Researcher: The target is a YdhG-like domain-containing protein from Rhodopirellula.

Target sequence: MQNDEKSADSLSDTSVAVHGLIHNVLSRCRSEIEEAGKANASIEWHRRLTGLGIGLTLWSMRSNSTKHRFGIVFKPNGNQMAVEMFKGGRVQPFDVFHLDDLNEEVIRSLITRLLVDAPFK

Starting binder sequence: SREEREEAEKVIRELERLVNEFRRDARRMSPQTRRHFISDIRLLIKYAKVMGIHGPRVRRLKREFEEAVRRV

Co-folded model of the target and the binder:
Amino acid sequence: MQNDEKSADSLSDTSVAVHGLIHNVLSRCRSEIEEAGKANASIEWHRRLTGLGIGLTLWSMRSNSTKHRFGIVFKPNGNQMAVEMFKGGRVQPFDVFHLDDLNEEVIRSLITRLLVDAPFK
Amino acid sequence: SREEREEAEKVIRELERLVNEFRRDARRMSPQTRRHFISDIRLLIKYAKVMGIHGPRVRRLKREFEEAVRRV
């Protein structure tokens, strides 16, 4: 029987570090978006069937309607990062890449792509 | 800072939501679904610890979670 507790702690440490990196970059992006007056922005945790993700939710400064909320969710899944976009309750794939490729530049490029598609600009 | 307090509150609220859902639904979950749910809650608890998010609400939620795990 393997030592599951030690293995779980090591994987948990890796998962915490990945979520922390994403959270830190999203925090900076949120501040920049709001300071530029582009949208309201909030960092939100999302639990899906297969894991815990973290994302950025955006909405118009003129509306709180859920129809006008859209955003991006980063969900680590094994050695891959699954990235989803949501718009008015609809969720769709946005990108998938190997976790080793995760860095601030990749996250920022995805946020830039998200903002190009913003329905309230 | 104010931003740090806001983010801590979001982490605590998500933890509370997950722990409450687990307490309510755990016995109806398949063993695989339950294991994944437990793993997600443990991740968020560990994340809170690393981020320095402490206090009576977090301690209470950890106790409630641990108790719920024992019951399944």

Modeller: Every structure and every effect on binding here is computed by a predictive model, not measured.

Researcher: The first mutant of the binder is p.Glu3His/p.Glu7Asp/p.Arg17Glu, all in helix 1. Glu3 hydrogen-bonds to target Ser27 and forms a salt bridge with target Arg30, Glu7 hydrogen-bonds to target His23, and Arg17 grazes target Arg47. What happens?

Modeller: Computed binding goes up sharply, and this becomes the template, the design that further changes build on. His3 rests against target Arg30 and hydrogen-bonds to target Glu34, while Asp7 keeps the His23 bond and takes over the Arg30 salt bridge. Glu17 has no steady partner, but target Arg47 now pairs with binder Glu21 instead of Asp40. Better charge matching may explain the gain, though no single change can take the credit.

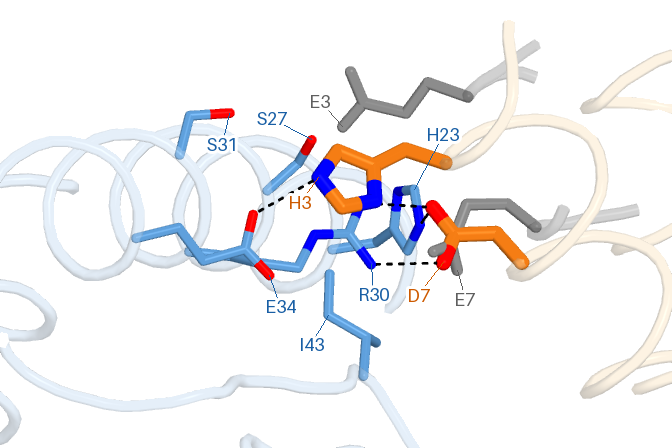
The changes p.Glu3His/p.Glu7Asp near target His23, Arg30 and Glu34, with old side chains gray, new ones orange and target residues blue. Only one of the repeated predictions is pictured each time, with dashes for its possible hydrogen bonds; the text goes by what most predictions agree on, which may be fewer bonds.

Researcher: What about p.Asp7Met/p.Leu18Val/p.Tyr47Glu? Asp7 holds target His23 and Arg30, Leu18 touches target Arg47 and Leu52, and Tyr47, in helix 2, lies against target His19 and Trp45.

Modeller: That is a large predicted loss. The binder cannot be placed reliably, so there are no new contacts to read. Removing a salt bridge, shrinking a nonpolar side chain and replacing a ring with a charge could each contribute.

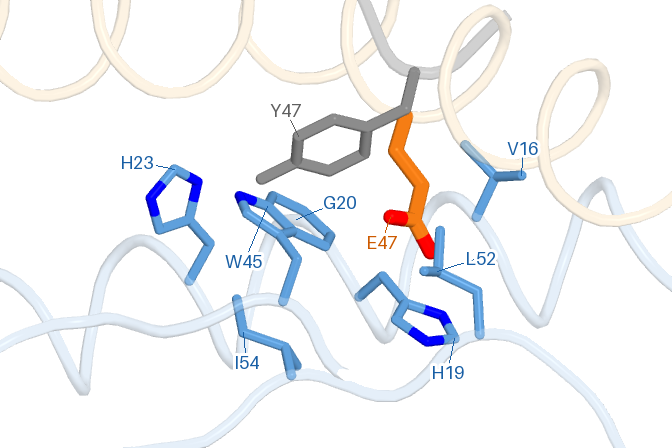
The change p.Tyr47Glu, with target His19, His23 and Trp45.

Researcher: And p.Asp7Val alone, at the position facing target His23 and Arg30?

Modeller: It is far inferior by the score, with no dependable binding arrangement. Valine can form neither the hydrogen bond nor the salt bridge, so it probably suits this polar patch poorly.

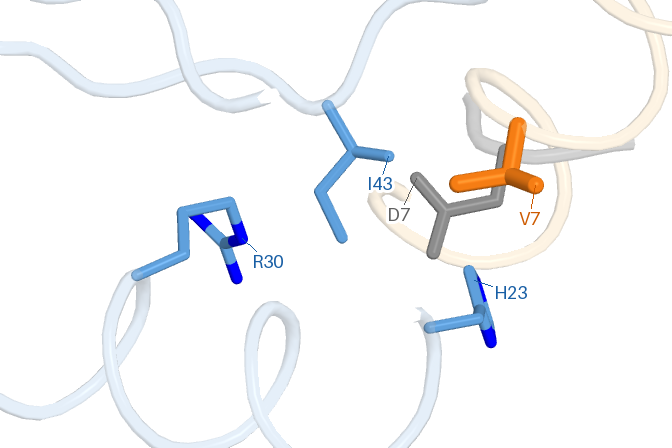
The change p.Asp7Val beside target His23, Arg30 and Ile43.

Researcher: In helix 2, take p.Asp40Leu/p.Leu43Phe/p.Leu44Gln. Asp40 touches target Gly51 and Leu52, Leu43 meets target Ser15, Val16, His19 and Leu52, and Leu44 sits against target Trp45 and Leu52.

Modeller: Computed binding goes down steeply. Leu40 touches target Arg47 and Gly51, and Phe43 keeps the leucine's partners, but Gln44 loses Trp45 and only brushes Leu52. A polar amide on that nonpolar surface is a plausible cause, although this mutant cannot separate the changes.

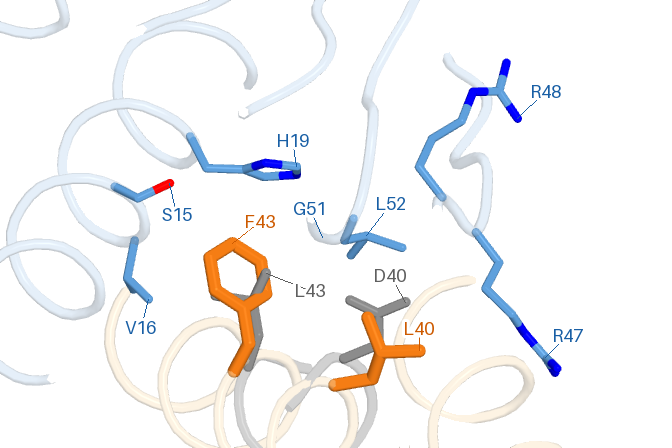
The changes p.Asp40Leu/p.Leu43Phe among target Val16, His19, Arg47, Gly51 and Leu52.

Researcher: How does p.Arg2Glu/p.Asp40Leu/p.Leu44Val fare? Arg2, early in helix 1, just reaches target Glu34, while Asp40 and Leu44 both lean on target Leu52.

Modeller: The predicted loss is large. Glu2 has no lasting contact, Leu40 keeps the aspartate's neighbours, and Val44 reaches target Leu52 but not Trp45. Binder Glu14 also loses target Trp45, and binder Leu18 loses target Leu52. Valine may be too short to fill the space, but its effect is not isolated.

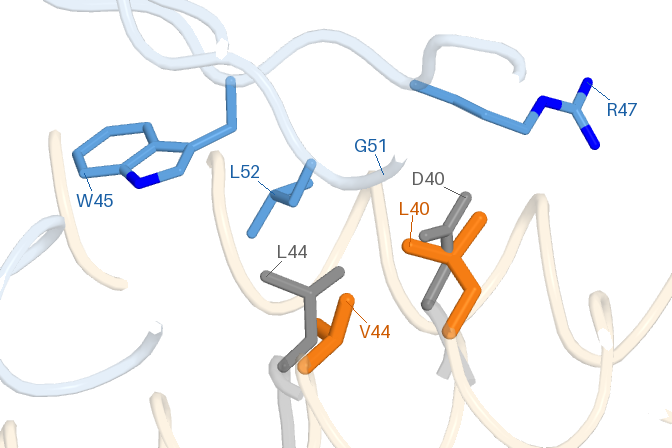
The changes p.Asp40Leu/p.Leu44Val, with target Trp45, Gly51 and Leu52.

Researcher: Next is p.Lys10Leu in helix 1, where the lysine forms a salt bridge with target Glu44.

Modeller: By the score, it is far inferior to the template. Leu10 only skims target Ser42, Ile43 and Glu44. This stretch of strand offers polar partners, which a long side chain ending in an amine probably serves much better than leucine can.

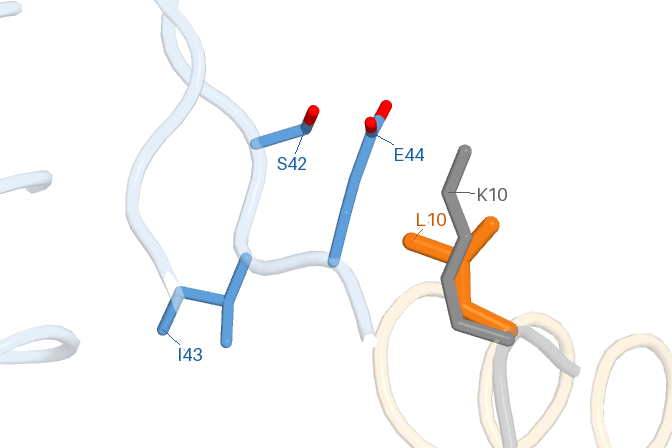
The change p.Lys10Leu beside target Ser42, Ile43 and Glu44.

Researcher: What of p.Arg2Lys/p.Asp40Met/p.Leu43Ile? Arg2 grazes target Glu34, Asp40 meets target Gly51 and Leu52, and Leu43 spans target Ser15, Val16, His19 and Leu52.

Modeller: Computed binding goes down. Lys2 finds no stable partner, Met40 touches Leu52, and Ile43 retains only Ser15. Isoleucine branches close to the backbone and may fill this site less well, though the other changes could share the blame.

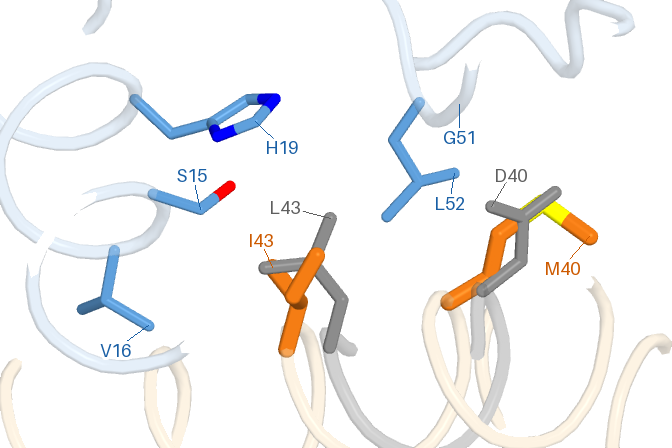
The changes p.Asp40Met/p.Leu43Ile, with target Ser15, Val16, His19 and Leu52.

Researcher: Consider p.Leu44Ala by itself. The leucine lies against target Trp45 and Leu52.

Modeller: A large predicted loss follows. Ala44 loses Trp45 and hardly reaches Leu52, while contacts elsewhere stay the same. That suggests nonpolar bulk at this position matters in its own right.

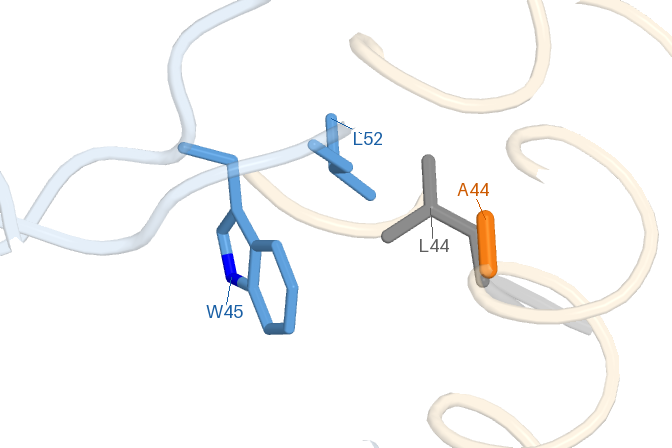
The change p.Leu44Ala facing target Trp45 and Leu52.

Researcher: And p.Leu18Asn? This helix 1 leucine rests on target Arg47 and Leu52.

Modeller: Computed binding falls a long way. Asn18 hydrogen-bonds to Arg47 but gives up Leu52. Binder Asp40 also loses target Leu52, and binder Leu44 loses target Trp45. The new hydrogen bond apparently cannot make up for a looser nonpolar cluster.

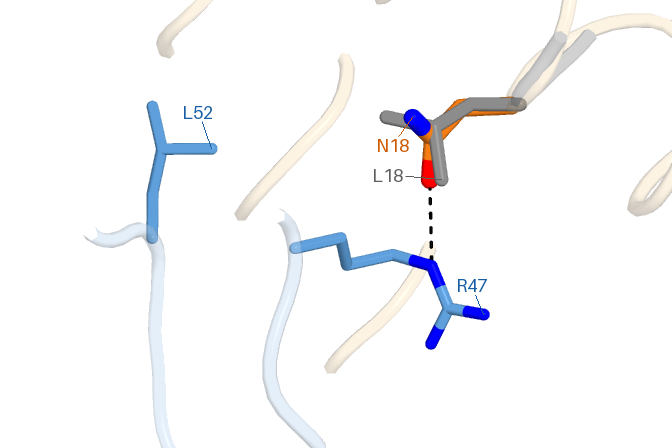
The change p.Leu18Asn, with target Arg47 and Leu52.

Researcher: What does p.Asp7His do, given the aspartate's links to target His23 and Arg30?

Modeller: It is inferior by the score. His7 lies against target His23 and Trp45 without either polar link, and binder Glu6 pairs with target Arg30 instead. These substitute contacts may be why histidine costs less than valine.

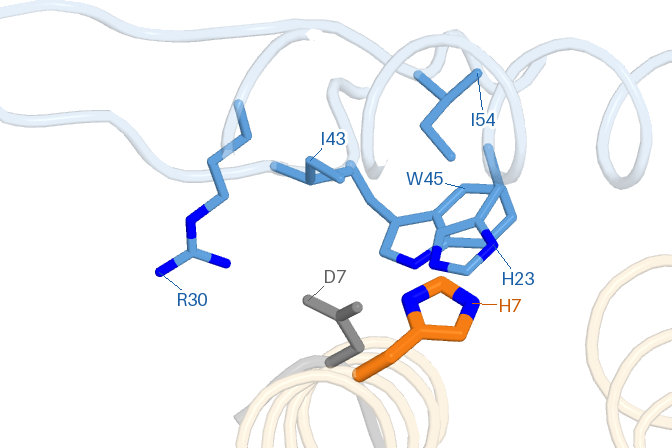
The change p.Asp7His among target His23, Arg30 and Trp45.

Researcher: Then p.Asp7Asn, which offers target His23 and Arg30 a similar shape without the charge?

Modeller: The result is a large predicted loss, and the binder has no trustworthy placement. Since asparagine is so close to aspartate in size, the negative charge near Arg30 is probably important.

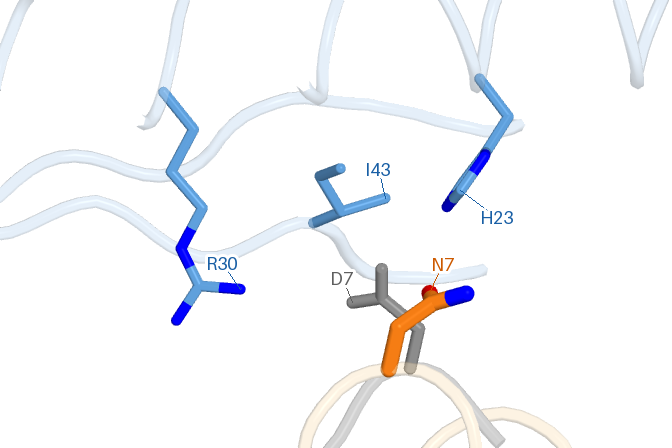
The change p.Asp7Asn near target His23, Arg30 and Ile43.

Researcher: Now p.Leu43Phe alone. The leucine contacts target Ser15, Val16, His19 and Leu52.

Modeller: Computed binding goes up, and this mutant becomes the template. Phe43 keeps those partners and adds target Trp45, so the ring seems to fill the space between the target's helix and strands better. Binder His36 gains contact with target Leu49, and binder Met51 with target Gly20. Binder Lys10 trades its salt bridge for a hydrogen bond to the backbone of target Ile43. The earlier loss involving Phe43 therefore probably arises from the accompanying changes.

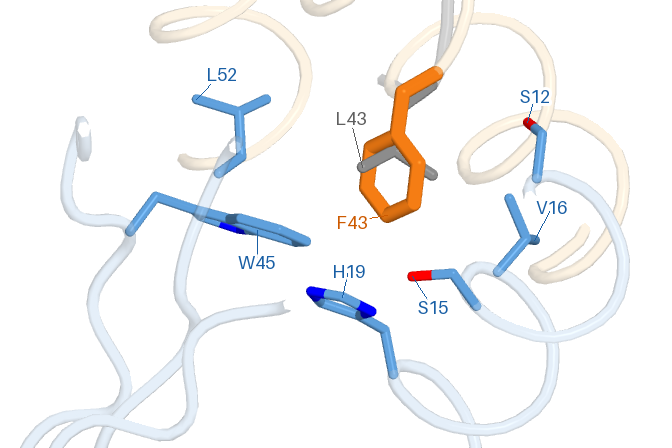
The change p.Leu43Phe, with target Ser15, Val16, His19, Trp45 and Leu52.

Researcher: How about p.Met51Asn? In helix 2, the methionine touches target Gly20 and His23.

Modeller: Computed binding is essentially unchanged, so the template keeps methionine. Asn51 makes no persistent contact, which suggests that the methionine's contacts add little.

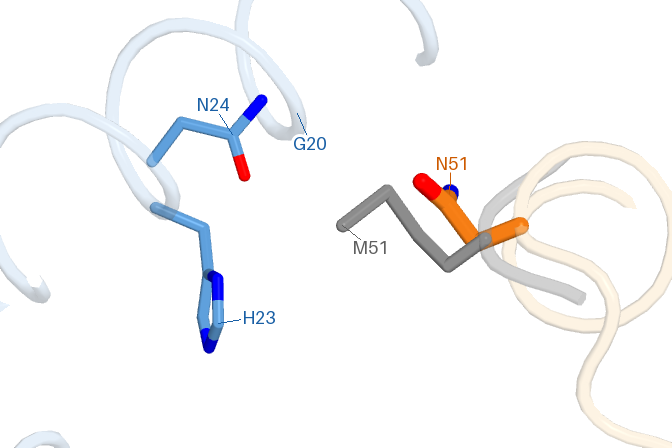
The change p.Met51Asn beside target Gly20, His23 and Asn24.

Researcher: Take p.His3Arg/p.His36Gln/p.Tyr47Phe. His3 meets target Arg30 and Glu34, His36 in helix 2 hydrogen-bonds to the backbone of target Arg48 and Leu49, and Tyr47 covers target Val16, His19 and Trp45.

Modeller: The mutant is about level by the score, and the template stands. Arg3 forms a salt bridge with Glu34 and bonds to the backbone of target Ala41, but sits near the like charge of Arg30. Gln36 loses the backbone bonds, while Phe47 keeps the tyrosine's partners and adds target His23. The ring may matter more than its hydroxyl, though gains and losses could be cancelling.

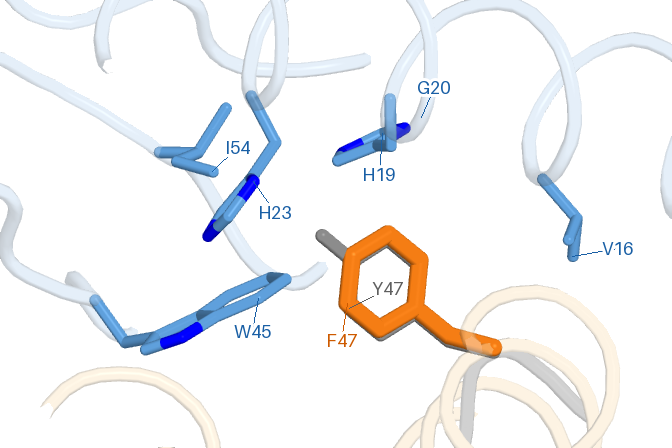
The change p.Tyr47Phe among target Val16, His19, His23 and Trp45.

Researcher: What about p.Asp7Glu, restoring the starting residue? Asp7 still bonds to target His23 and Arg30.

Modeller: Computed binding goes down. Glu7 keeps the salt bridge and touches target His23 and Ile43, but the hydrogen bond is gone, and binder His3 loses target Arg30 and Glu34. Charge alone seems insufficient, as the longer side chain probably disturbs this polar network.

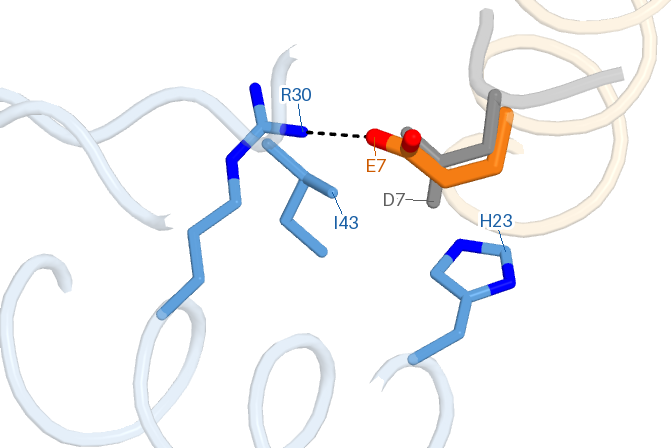
The change p.Asp7Glu, with target His23, Arg30 and Ile43.

Researcher: And p.Glu14Leu in helix 1? The glutamate lies on target Trp45 and forms a salt bridge with target Arg47.

Modeller: It is superior by the score and becomes the template. Leu14 gives up the salt bridge but nestles against target Trp45, Arg47 and Leu52. Extending the nonpolar cluster is probably worth more here than the charge pair, and the hydrocarbon stem of an arginine can itself serve as a packing surface.

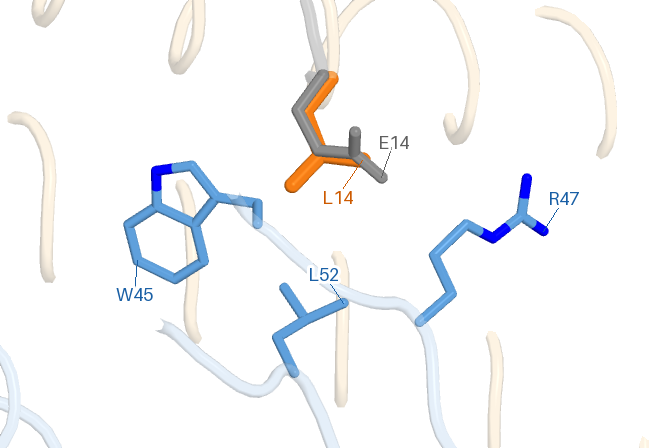
The change p.Glu14Leu facing target Trp45, Arg47 and Leu52.

Researcher: What happens with p.Phe37Ile/p.Asp40Gly/p.Leu44Gln in helix 2? Phe37 brushes target Arg47, Asp40 touches target Leu52, and Leu44 meets target Trp45 and Leu52.

Modeller: There is a large predicted loss. Ile37 and Gly40 make no steady contact, and Gln44 keeps only Leu52, which binder Leu14 and Leu18 no longer touch. This fits the other replacements of Leu44, all of which lose Trp45, although glycine may also weaken the helix.

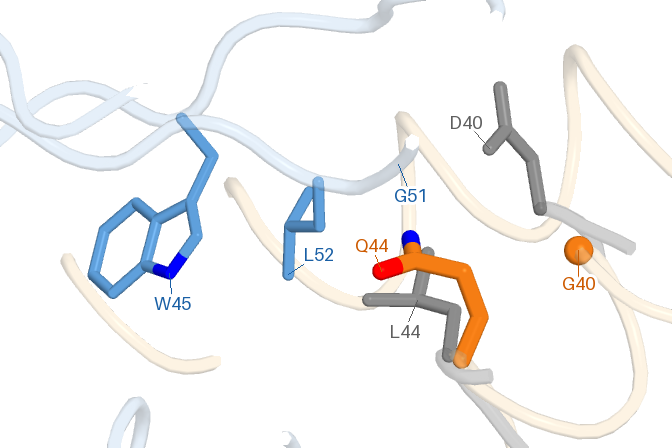
The changes p.Asp40Gly/p.Leu44Gln near target Trp45, Gly51 and Leu52.

Researcher: Which design ranks highest overall?

Modeller: The one carrying p.Glu3His/p.Glu7Asp/p.Glu14Leu/p.Arg17Glu/p.Leu43Phe. It is far superior to the start by the score, and its interface is predicted with confidence.

Its sequence is: SRHEREDAEKVIRLLEELVNEFRRDARRMSPQTRRHFISDIRFLIKYAKVMGIHGPRVRRLKREFEEAVRRV

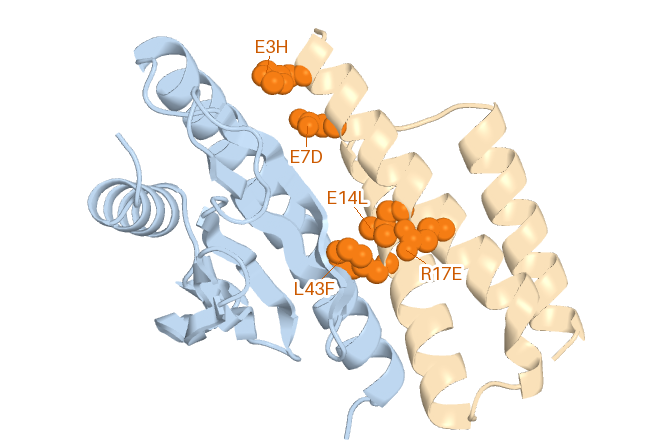
The whole final complex, with the target pale blue, the binder pale orange and side chains that differ from the start as orange spheres.

Researcher: So what does this target want from a binder?

Modeller: The predictions favor a well-filled nonpolar cluster around target Trp45 and Leu52, made by leucines at binder positions 14, 18 and 44 and phenylalanine at 43. Beside it, an aromatic ring at binder position 47 covers target Val16, His19 and Trp45, though that position is never changed alone.

Around this core, they favor closely fitted polar contacts. Binder position 7 does best with the short, negative aspartate near target Arg30, and position 10 with lysine reaching target Ser42 and the backbone of Ile43. Binder His3 bonds to target Glu34, and binder Glu17 and Glu21 pair with target Arg47, but their separate contributions are unknown. Binder position 51 appears more tolerant.

The predictions argue against shrinking binder Leu44, putting polar amides into the cluster, making Lys10 nonpolar, and neutralizing or lengthening Asp7.